Scientist: Which surface of the target does this antibody Fv cover? The target is the uncharacterized protein MTBMA_c00490 from Methanothermobacter marburgensis.

Target: MEVFDMKSFLGDEVIVRQSSGYSCGPAALATVLRNLGVHCSEAELAELAGTDESGTTMYGLILAATSKGVSARGVRMEISDLRRNHIAFVRYGDTAHYTVVLSVDDRNITLADPAMGRIRIRRDIFSKIFTGNVLVVEREED

Starting Fv: VH: QVQLVQSGAEVKKPGASVKVSCKASGYTFTRHLMHWVRQAPGQGLEWMGYIFILNGKTKYNEKFKGKATMTSDTSASTAYMELSSLRSDDTAVYYCARPGTSSRGLAYWGQGTTVTVSS VL: DIVMTQSPSTLSASVGDRVTITCKASQSDSDDLAWYQQKPGKAPKLLISDASTLQSGVPSRFSGSGSGTEFTLTISSLQPDDFATYFCQQTYTLTLTFGQGTKLEIK

Computed backbone of the complex, before any changes:
């Protein structure tokens, strides 16, 4: 049986995985941009965002997204406000991390995570690490 | 739609400088990178650098550091590239180019500006 | 910087031929390559981005393939309008290195 190439499904859960321990921001942004039909490499976004061994600021990610002609803004949200393609900023211990929301239900959140791929996490566990800071990216109309 | 219109051809003597302009229209000028590419006579394409219009950040091909200066005027929707201390081997066509929104290649190009440096 | 090595440098072909142009990258990149067509006196025209994605208005006889370090541009049935110079370009980083070009000439 031939495995059919489903390029027309590029909006489905194509996950850009981080290439280093500190590139989760650019990888998360690349995932969201691909879902919006804007194809970017993690490497180019890291350069534009100013990614270094300390990671990436949300301001840097906003600049990188803007360079691709899309709008981006930082917003504070409750977990109930999270939607598909929101980039959530989480913190656990000394680790800061960006992760992409795929869905939220009563008990769980499904993520396209730059480090772990597609994962499902309990809502009460996620609430302990979620900072409330979200990067919202929206495509400008041509 | 998107248009990039460059300034006209220039003939210069060695040691002079030249400033090439690239006027953009049909899109939000500040929300994109502008790249510059040169092509010497009979030669291939050579990337020179970019400017991010929103914040003025530049990156230059190492070969052109100190030779090329990229700037912009957001009120005029115009990008500039200045070449200093011209030599005969700076003779080339210079293009401005902008990446596409849906693709990673350079989708939009100016018509090119021929700079000729002769004694 | 990623060095792009393009071959052949010149290719002679007839209308109707299938032609293939190859581009090799010095570092592995799975799909970050663009192809351009340039006619004398004109600016380059983007044909293909992301190794295989045809740009709007590009005839379907053009196709791109490859990943990692080796990429190809194929024209399935050459037309008179296709005689030009073709360039590949790495787009993985913002240092947009080009191949040296392939001149496609009428036989």
């Amino acid at each position: 049986m031939e495995v059919f190439d489903m390029k027309s499904f590029l909006g489905d859960e194509v996950i850009v995985r981080q290439s280093s321990g500190y590139s989760c921001g650019p990888a998360a942004l690349a995932t969201v941009l691909r879902n919006l039909g804007v194809h970017c490499s993690e490497a180019e976004l890291a350069e534009l965002a100013g990614t270094d061994e300390s990671g990436t600021t949300m301001y840097g990610l906003i600049l990188a997204a803007t360079s691709k002609g899309v709008s981006a803004r930082g917003v504070r949200m409750e977990i109930s406000d999270l939607r598909r393609n929101h980039i959530a900023f989480v913190r656990y211990g000394d680790t800061a991390h960006y992760t992409v929301v795929l869905s939220v239900d009563d008990r769980n959140i499904t993520l396209a995570d730059p480090a772990m791929g597609r994962i499902r996490i309990r809502r009460d566990i996620f609430s302990k690490i979620f900072t409330g800071n979200v990067l919202v990216v929206e495509r400008e109309e041509d | 739609q998107v248009q990039l219109v460059q300034s006209g051809a220039e003939v210069k003597k060695p040691g002079a400088s030249v400033k090439v302009s690239c006027k953009a229209s049909g899109y939000t000028f500040t929300r994109h990178l502008m790249h510059w590419v040169r092509q010497a006579p009979g030669q291939g394409l050579e990337w020179m650098g970019y400017i991010f219009i929103l914040n003025g950040k530049t990156k230059y091909n190492e070969k052109f550091k100190g030779k090329a200066t990229m700037t912009s005027d957001t009120s005029a929707s115009t990008a500039y590239m200045e070449l200093s201390s011209l030599r005969s081997d700076d003779t080339a066509v210079y293009y401005c180019a902008r990446p596409g929104t849906s693709s990673r290649g350079l989708a939009y190009w100016g018509q090119g500006t021929t700079v000729t440096v002769s004694s | 910087d990623i060095v792009m090595t393009q071959s052949p440098s010149t290719l002679s072909a007839s209308v109707g031929d299938r032609v293939t142009i190859t581009c090799k990258a010095s570092q592995s990149d799975s799909d970050d390559l663009a192809w351009y067509q340039q006619k004398p006196g004109k600016a380059p025209k983007l044909l293909i981005s992301d190794a295989s994605t045809l740009q709007s208005g590009v005839p379907s006889r053009f196709s791109g393939s490859g990943s990692g370090t080796e990429f190809t541009l194929t024209i399935s049935s050459l037309q008179p309008d296709d005689f030009a110079t073709y360039f590949c370009q790495q787009t993985y980083t913002l240092t947009l290195t080009f191949g040296q070009g392939t001149k496609l000439e009428i036989k």

Colleague: It covers two helical stretches, one carrying Glu44, Glu47 and Leu48 and the other running from Leu63 to Lys68, along with loops around His39 and Arg139. Binder residues are marked HC or LC, for heavy or light chain, and unmarked residues are the target's. Numbering is sequential along each chain. None of these binders has been made or assayed, so every structure and binding effect is a computed prediction.

Scientist: Each round is compared with the baseline, the best design so far. What does HC p.Ser102Thr do to the starting one?

Colleague: Predicted affinity is essentially unchanged, so the serine stays. In CDR-H3, HC Ser102 hydrogen-bonds to Arg139, whereas threonine only grazes that residue and Gly37, Val38 and His39. The bond seems to be worth little, or the light contacts make up for it.

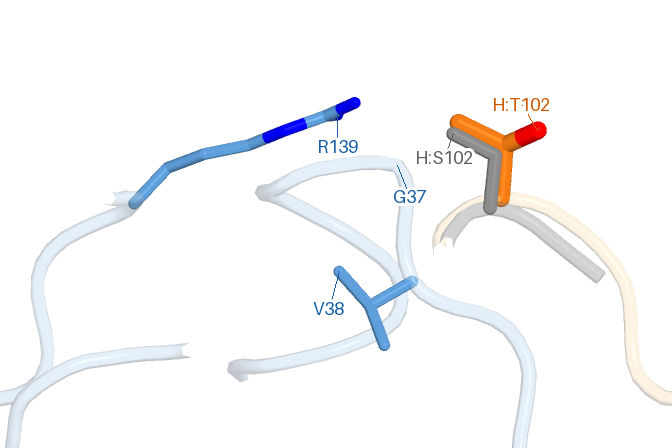
HC p.Ser102Thr beside target Gly37, Val38 and Arg139, with the old side chain gray, the new one orange and target residues blue. Only one of the repeated predictions is pictured each time, with dashes for its possible hydrogen bonds; the description keeps to bonds found in a majority of the models.

Scientist: What about HC p.Arg104Ser with LC p.Tyr92Glu?

Colleague: Predicted affinity decreases sharply, and neither is kept. In the baseline, HC Arg104 rests against His39 and Cys40, while LC Tyr92 lies on Ser41 and Ala43 and makes a backbone hydrogen bond with Ser41. The variant cannot be placed reliably on the target, and the two effects cannot be separated.

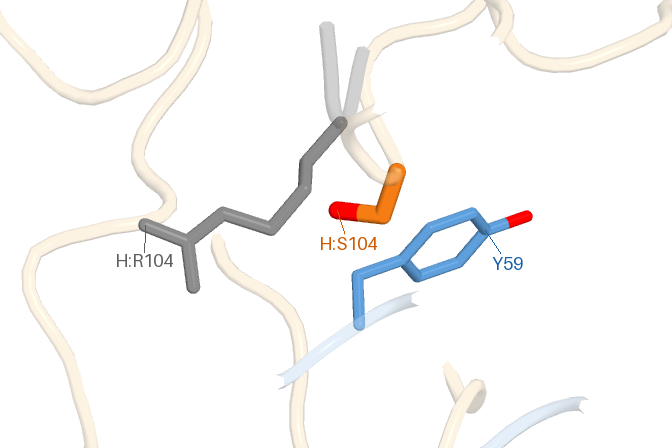
HC p.Arg104Ser near target Tyr59, with the old binder overlaid on the new pose.

Scientist: And HC p.Lys59Tyr?

Colleague: There is a large decrease in predicted affinity, so the baseline stands. HC Lys59, in CDR-H2, lies against Glu47 and forms a salt bridge with it. The variant's binding geometry is uncertain, but tyrosine has no positive charge to pair with that carboxylate, which plausibly explains the loss.

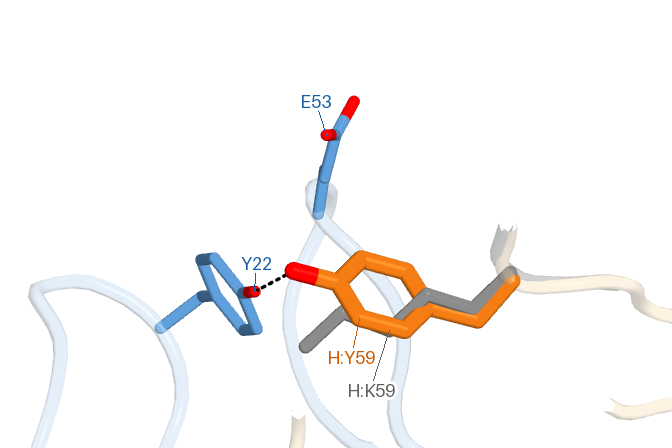
HC p.Lys59Tyr near target Tyr22 and Glu53, with the old binder overlaid on the new pose.

Scientist: How does HC p.Pro99Lys with HC p.Ser102Thr fare?

Colleague: Predicted affinity increases, and this becomes the baseline. HC Pro99 has no lasting target contact, but lysine reaches from CDR-H3 to form a salt bridge with Glu44, despite the nearby positive Lys68. HC Thr102 skims Gly37 and Arg139, and HC Arg104 no longer sits near the like-charged Arg34. Since the threonine alone is neutral, the lysine is the likelier source of the gain.

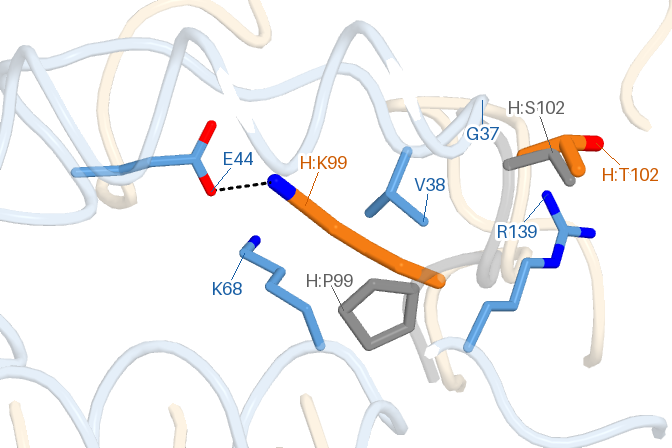
HC p.Pro99Lys and HC p.Ser102Thr with target Gly37, Glu44, Lys68 and Arg139.

Scientist: What follows from HC p.Lys57Arg, HC p.Ser103Asn and LC p.Tyr92Glu?

Colleague: A steep decrease in predicted affinity, so all are dropped. In the baseline, HC Lys57 hydrogen-bonds to the Glu47 backbone and HC Ser103 has no consistent partner. The new contacts cannot be trusted. Both rounds containing LC Glu92 fare badly, perhaps because it brings an acid toward an acidic helix, but neither isolates it.

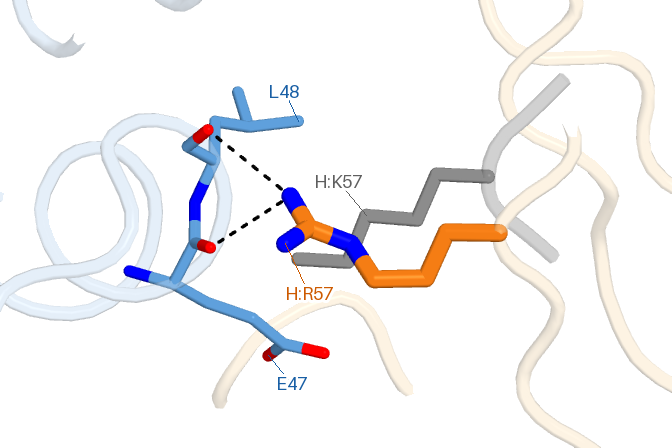
HC p.Lys57Arg beside target Glu47 and Leu48.

Scientist: And HC p.Phe52Trp, HC p.Leu54Met and LC p.Asp32Thr together?

Colleague: Predicted affinity decreases, and the baseline holds. HC Phe52 sits on Leu63 and Ser67, HC Leu54 sits on Thr66, and LC Asp32 just reaches Ser41. Larger or longer CDR-H2 side chains may fit that helix poorly, though without a dependable model of the complex this is conjecture.

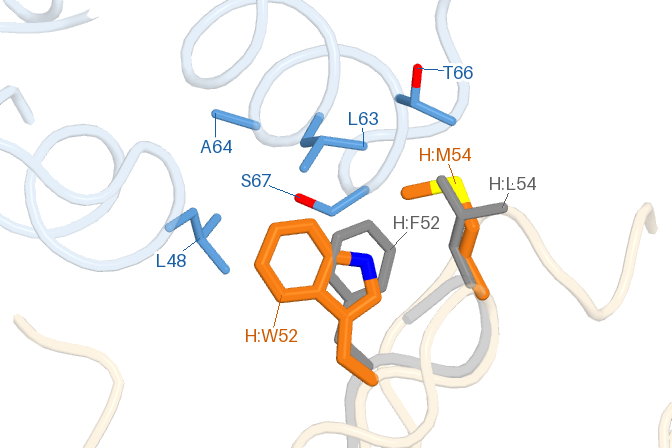
HC p.Phe52Trp and HC p.Leu54Met with target Leu48, Leu63, Thr66 and Ser67.

Scientist: What happens with HC p.Lys99Pro and HC p.Thr101Arg?

Colleague: Predicted affinity decreases greatly, and neither carries forward. Proline cannot make the salt bridge from HC Lys99 to Glu44, and arginine replaces a threonine that hydrogen-bonds to Asp142. No clear binding mode emerges, and either substitution could contribute.

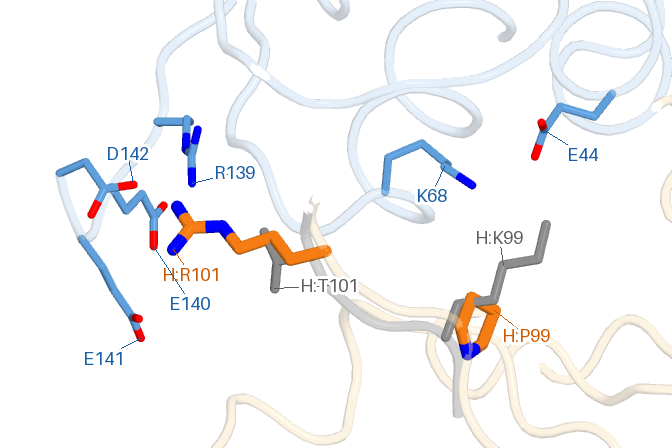
HC p.Lys99Pro and HC p.Thr101Arg with target Glu44, Lys68 and Arg139 through Asp142.

Scientist: What about HC p.Gly100Ser, HC p.Thr102Ser and HC p.Arg104Pro?

Colleague: Predicted affinity increases greatly, and all three enter the baseline. HC Ser102 now makes a hydrogen bond with His39, backbone to backbone. HC Pro104 keeps the arginine's contact with His39 but not with Cys40, and HC position 100 has no steady partner before or after. Replacing a glycine and adding a proline may stiffen CDR-H3 in a suitable shape, although no single substitution can take the credit.

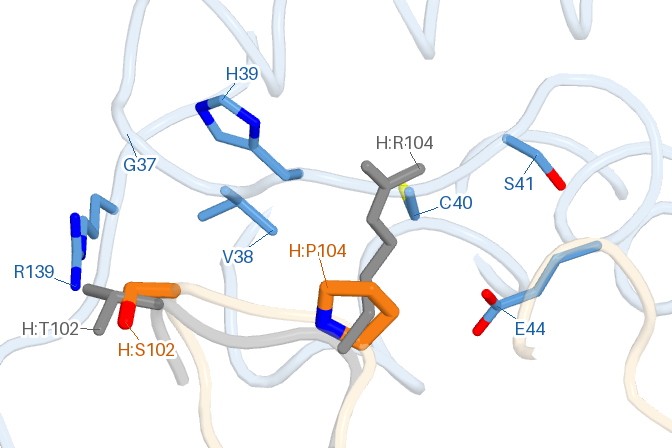
HC p.Arg104Pro and HC p.Thr102Ser with target Gly37 through Ser41, Glu44 and Arg139.

Scientist: How does LC p.Tyr92His compare?

Colleague: Predicted affinity stays about level, and tyrosine remains. Histidine preserves this CDR-L3 position's backbone hydrogen bond with Ser41 but gives up the packing against Ser41 and Ala43. Elsewhere, HC Thr101 gains a bond to Asp142 and HC Leu33 loses contact with Ser67. The backbone bond may matter more than the particular ring.

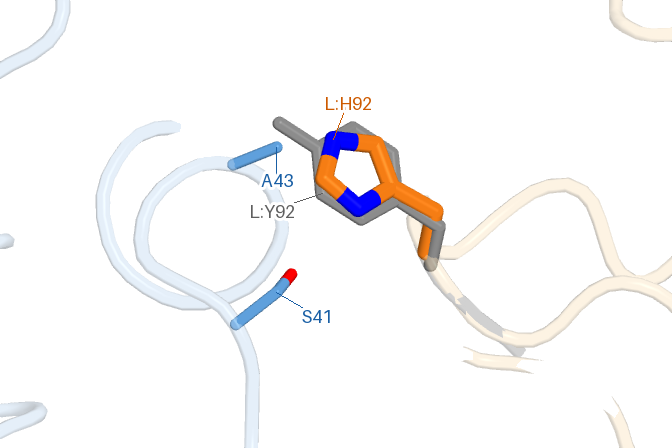
LC p.Tyr92His beside target Ser41 and Ala43.

Scientist: And HC p.Lys57Asn?

Colleague: It decreases predicted affinity, so lysine stays. The hydrogen bond from this CDR-H2 position to the Glu47 backbone disappears, and asparagine finds no stable partner, probably because it is too short. A bond gained between HC Thr101 and Asp142 apparently does not compensate.

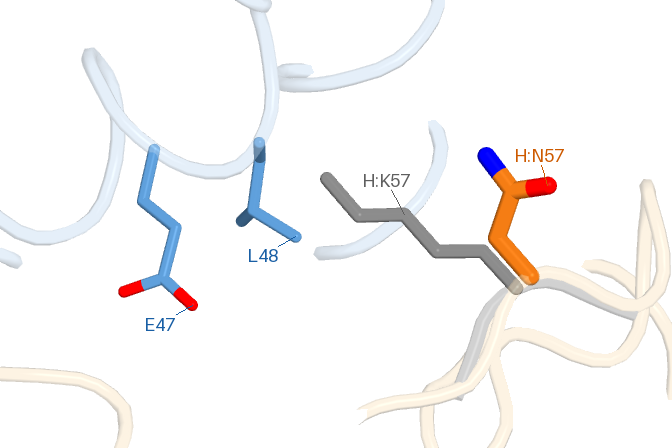
HC p.Lys57Asn beside target Glu47 and Leu48.

Scientist: What do HC p.Arg31Asp and HC p.Lys99Thr do?

Colleague: They bring a large decrease in predicted affinity and are set aside. HC Arg31, in CDR-H1, leans on Thr66, hydrogen-bonds to the backbones of Gly69 and Val70, and pairs with Glu140. HC Lys99 pairs with Glu44. The variant's placement is unresolved, but neither replacement can make those salt bridges, and aspartate could repel Glu140. Their separate costs are unknown.

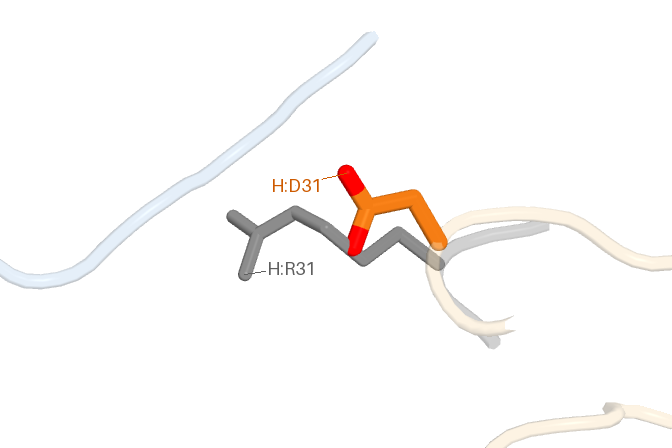
HC p.Arg31Asp, with the old binder overlaid on the new pose and no target residue near enough to draw.

Scientist: What does HC p.Ser102Thr do on the present baseline?

Colleague: Predicted affinity increases slightly, and the threonine is adopted. The backbone bond with His39 persists, and the residue, now a methyl group larger, settles against Gly37. The same substitution is neutral in the starting design, so its benefit seems to depend on the surrounding loop.

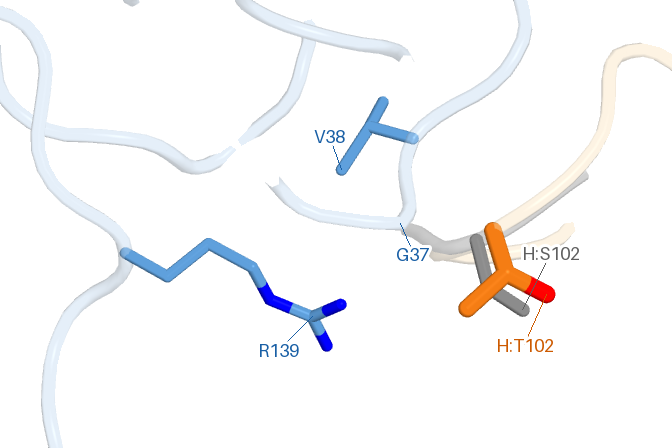
HC p.Ser102Thr with target Gly37, Val38 and Arg139.

Scientist: How about HC p.Pro104Glu with LC p.Tyr92Asn?

Colleague: Predicted affinity decreases steeply, and both are discarded. Where proline only brushes His39, HC Glu104 presses against it, hydrogen-bonds to it and forms a salt bridge with Lys68, but it also approaches the negative Glu44. LC Asn92 loses the hold on Ser41 and Ala43. Although CDR-H1 gains contacts, HC Leu33 leaves Leu48, HC Tyr50 loses its bond to Glu47, and HC Lys59 no longer packs there. A looser grip on that helix may outweigh the additions, whichever substitution causes it.

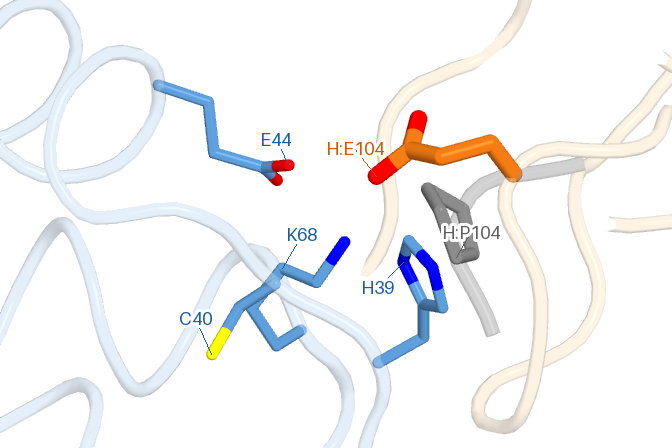
HC p.Pro104Glu among target His39, Cys40, Glu44 and Lys68.

Scientist: And LC p.Leu94His?

Colleague: The decrease in predicted affinity is large, so leucine stays. LC Leu94, in CDR-L3, nestles against Glu44, Glu47 and Leu48. The histidine variant has no trustworthy pose. A flat, polar ring probably suits Leu48 and the glutamates' carbon stems less well than a branched hydrocarbon does.

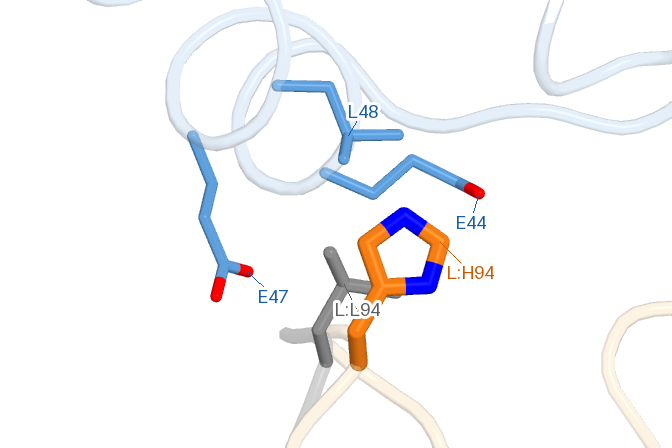
LC p.Leu94His beside target Glu44, Glu47 and Leu48.

Scientist: What comes of HC p.Ser103Leu?

Colleague: Predicted affinity hardly moves, and the baseline is retained. Leucine lies against His39, which serine only grazes, and HC His32 gains a hydrogen bond to Asp142. However, HC Lys57 loses its bond to the Glu47 backbone, so gains and losses may cancel.

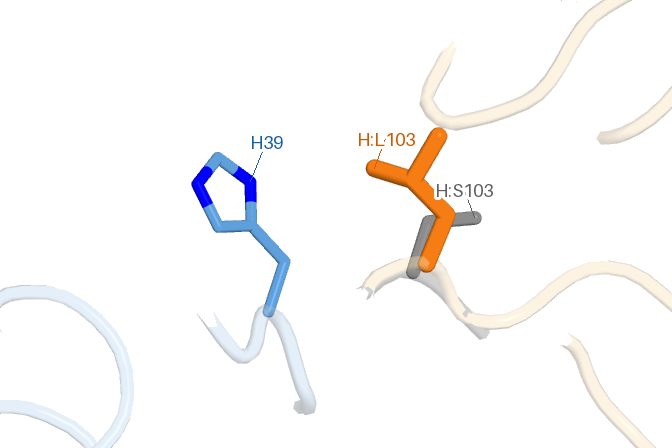
HC p.Ser103Leu beside target His39.

Scientist: And HC p.Thr102Gly?

Colleague: Predicted affinity decreases, so threonine remains. Glycine keeps the backbone bond with His39 but loses the contact with Gly37. HC Phe52 gains contact with Leu63, while the links from HC Arg31 to Glu140 and from HC Lys57 to Glu47 disappear. Lost packing and a floppier loop could both contribute, consistent with threonine's small edge over serine in this setting.

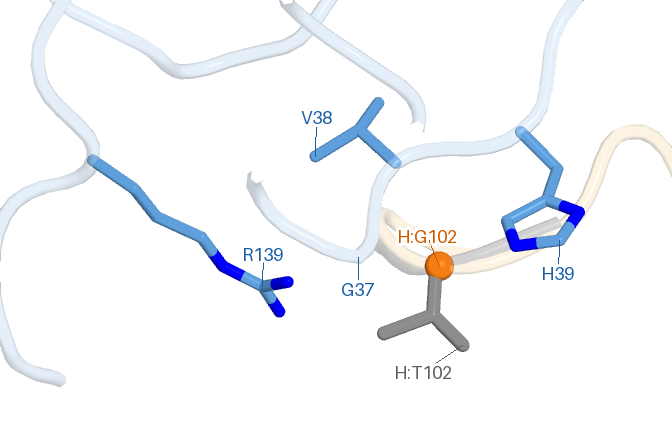
HC p.Thr102Gly with target Gly37, Val38, His39 and Arg139.

Scientist: What about HC p.Lys99Arg, HC p.Ser103Thr and LC p.Asp29Ile?

Colleague: A slight decrease in predicted affinity leaves the baseline in place. HC Arg99 trades the Glu44 salt bridge for a hydrogen bond to the His39 backbone and lies against the positive Lys68. HC position 103 still skims His39, and LC position 29 still has no steady contact. Among other shifts, HC Lys57 loses its Glu47 bond and LC Tyr92 its packing on Ser41. The lost bridge may matter, but this round does not isolate it.

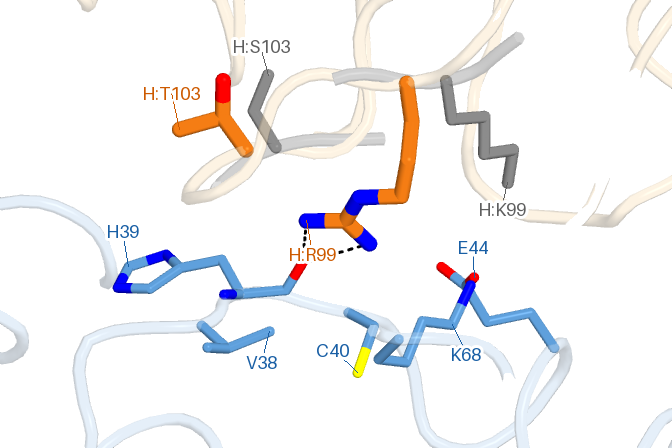
HC p.Lys99Arg and HC p.Ser103Thr with target His39, Glu44 and Lys68.

Scientist: Which design is best overall?

Colleague: The one that differs from the start by HC p.Pro99Lys, HC p.Gly100Ser, HC p.Ser102Thr and HC p.Arg104Pro, all in CDR-H3. Its predicted affinity is far higher, and its interface is modelled with confidence.

Its sequence: VH: QVQLVQSGAEVKKPGASVKVSCKASGYTFTRHLMHWVRQAPGQGLEWMGYIFILNGKTKYNEKFKGKATMTSDTSASTAYMELSSLRSDDTAVYYCARKSTTSPGLAYWGQGTTVTVSS VL: DIVMTQSPSTLSASVGDRVTITCKASQSDSDDLAWYQQKPGKAPKLLISDASTLQSGVPSRFSGSGSGTEFTLTISSLQPDDFATYFCQQTYTLTLTFGQGTKLEIK

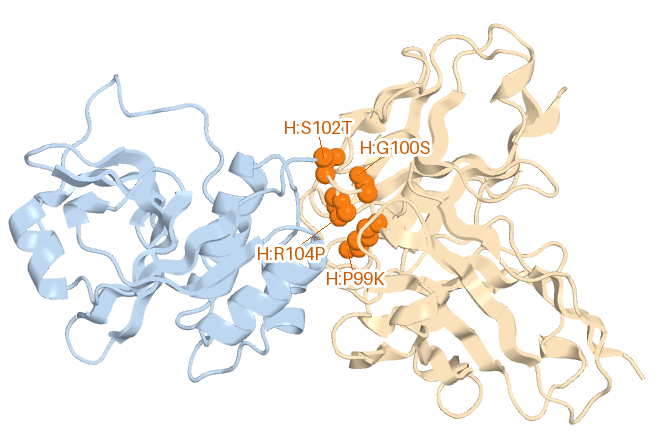
The whole final complex, with the target pale blue, the binder pale orange and side chains that differ from the start as orange spheres.

Scientist: So what does this target want from a binder?

Colleague: The predictions favor lysines facing the acidic helix: HC Lys99 for Glu44, HC Lys59 for the Glu47 side chain and HC Lys57 for its backbone. Beside them, they favor the nonpolar LC Leu94 against Leu48. The best design also keeps HC Arg31 paired with Glu140, and HC Phe52 and HC Leu54 on the helix around Thr66, though these are only varied in combinations.

At the His39 loop, they favor a CDR-H3 that combines HC Ser100 and HC Pro104 with a small side chain at HC position 102, preferably threonine, whose backbone bonds to His39. HC position 103 tolerates leucine, and LC position 92 accepts tyrosine or histidine, both of which keep the bond to Ser41.

They disfavor removing those lysines, a polar ring at LC position 94 and glycine at HC position 102. Less certainly, because the evidence comes from combined substitutions, they also argue against acidic side chains at HC positions 31 and 104 and LC position 92.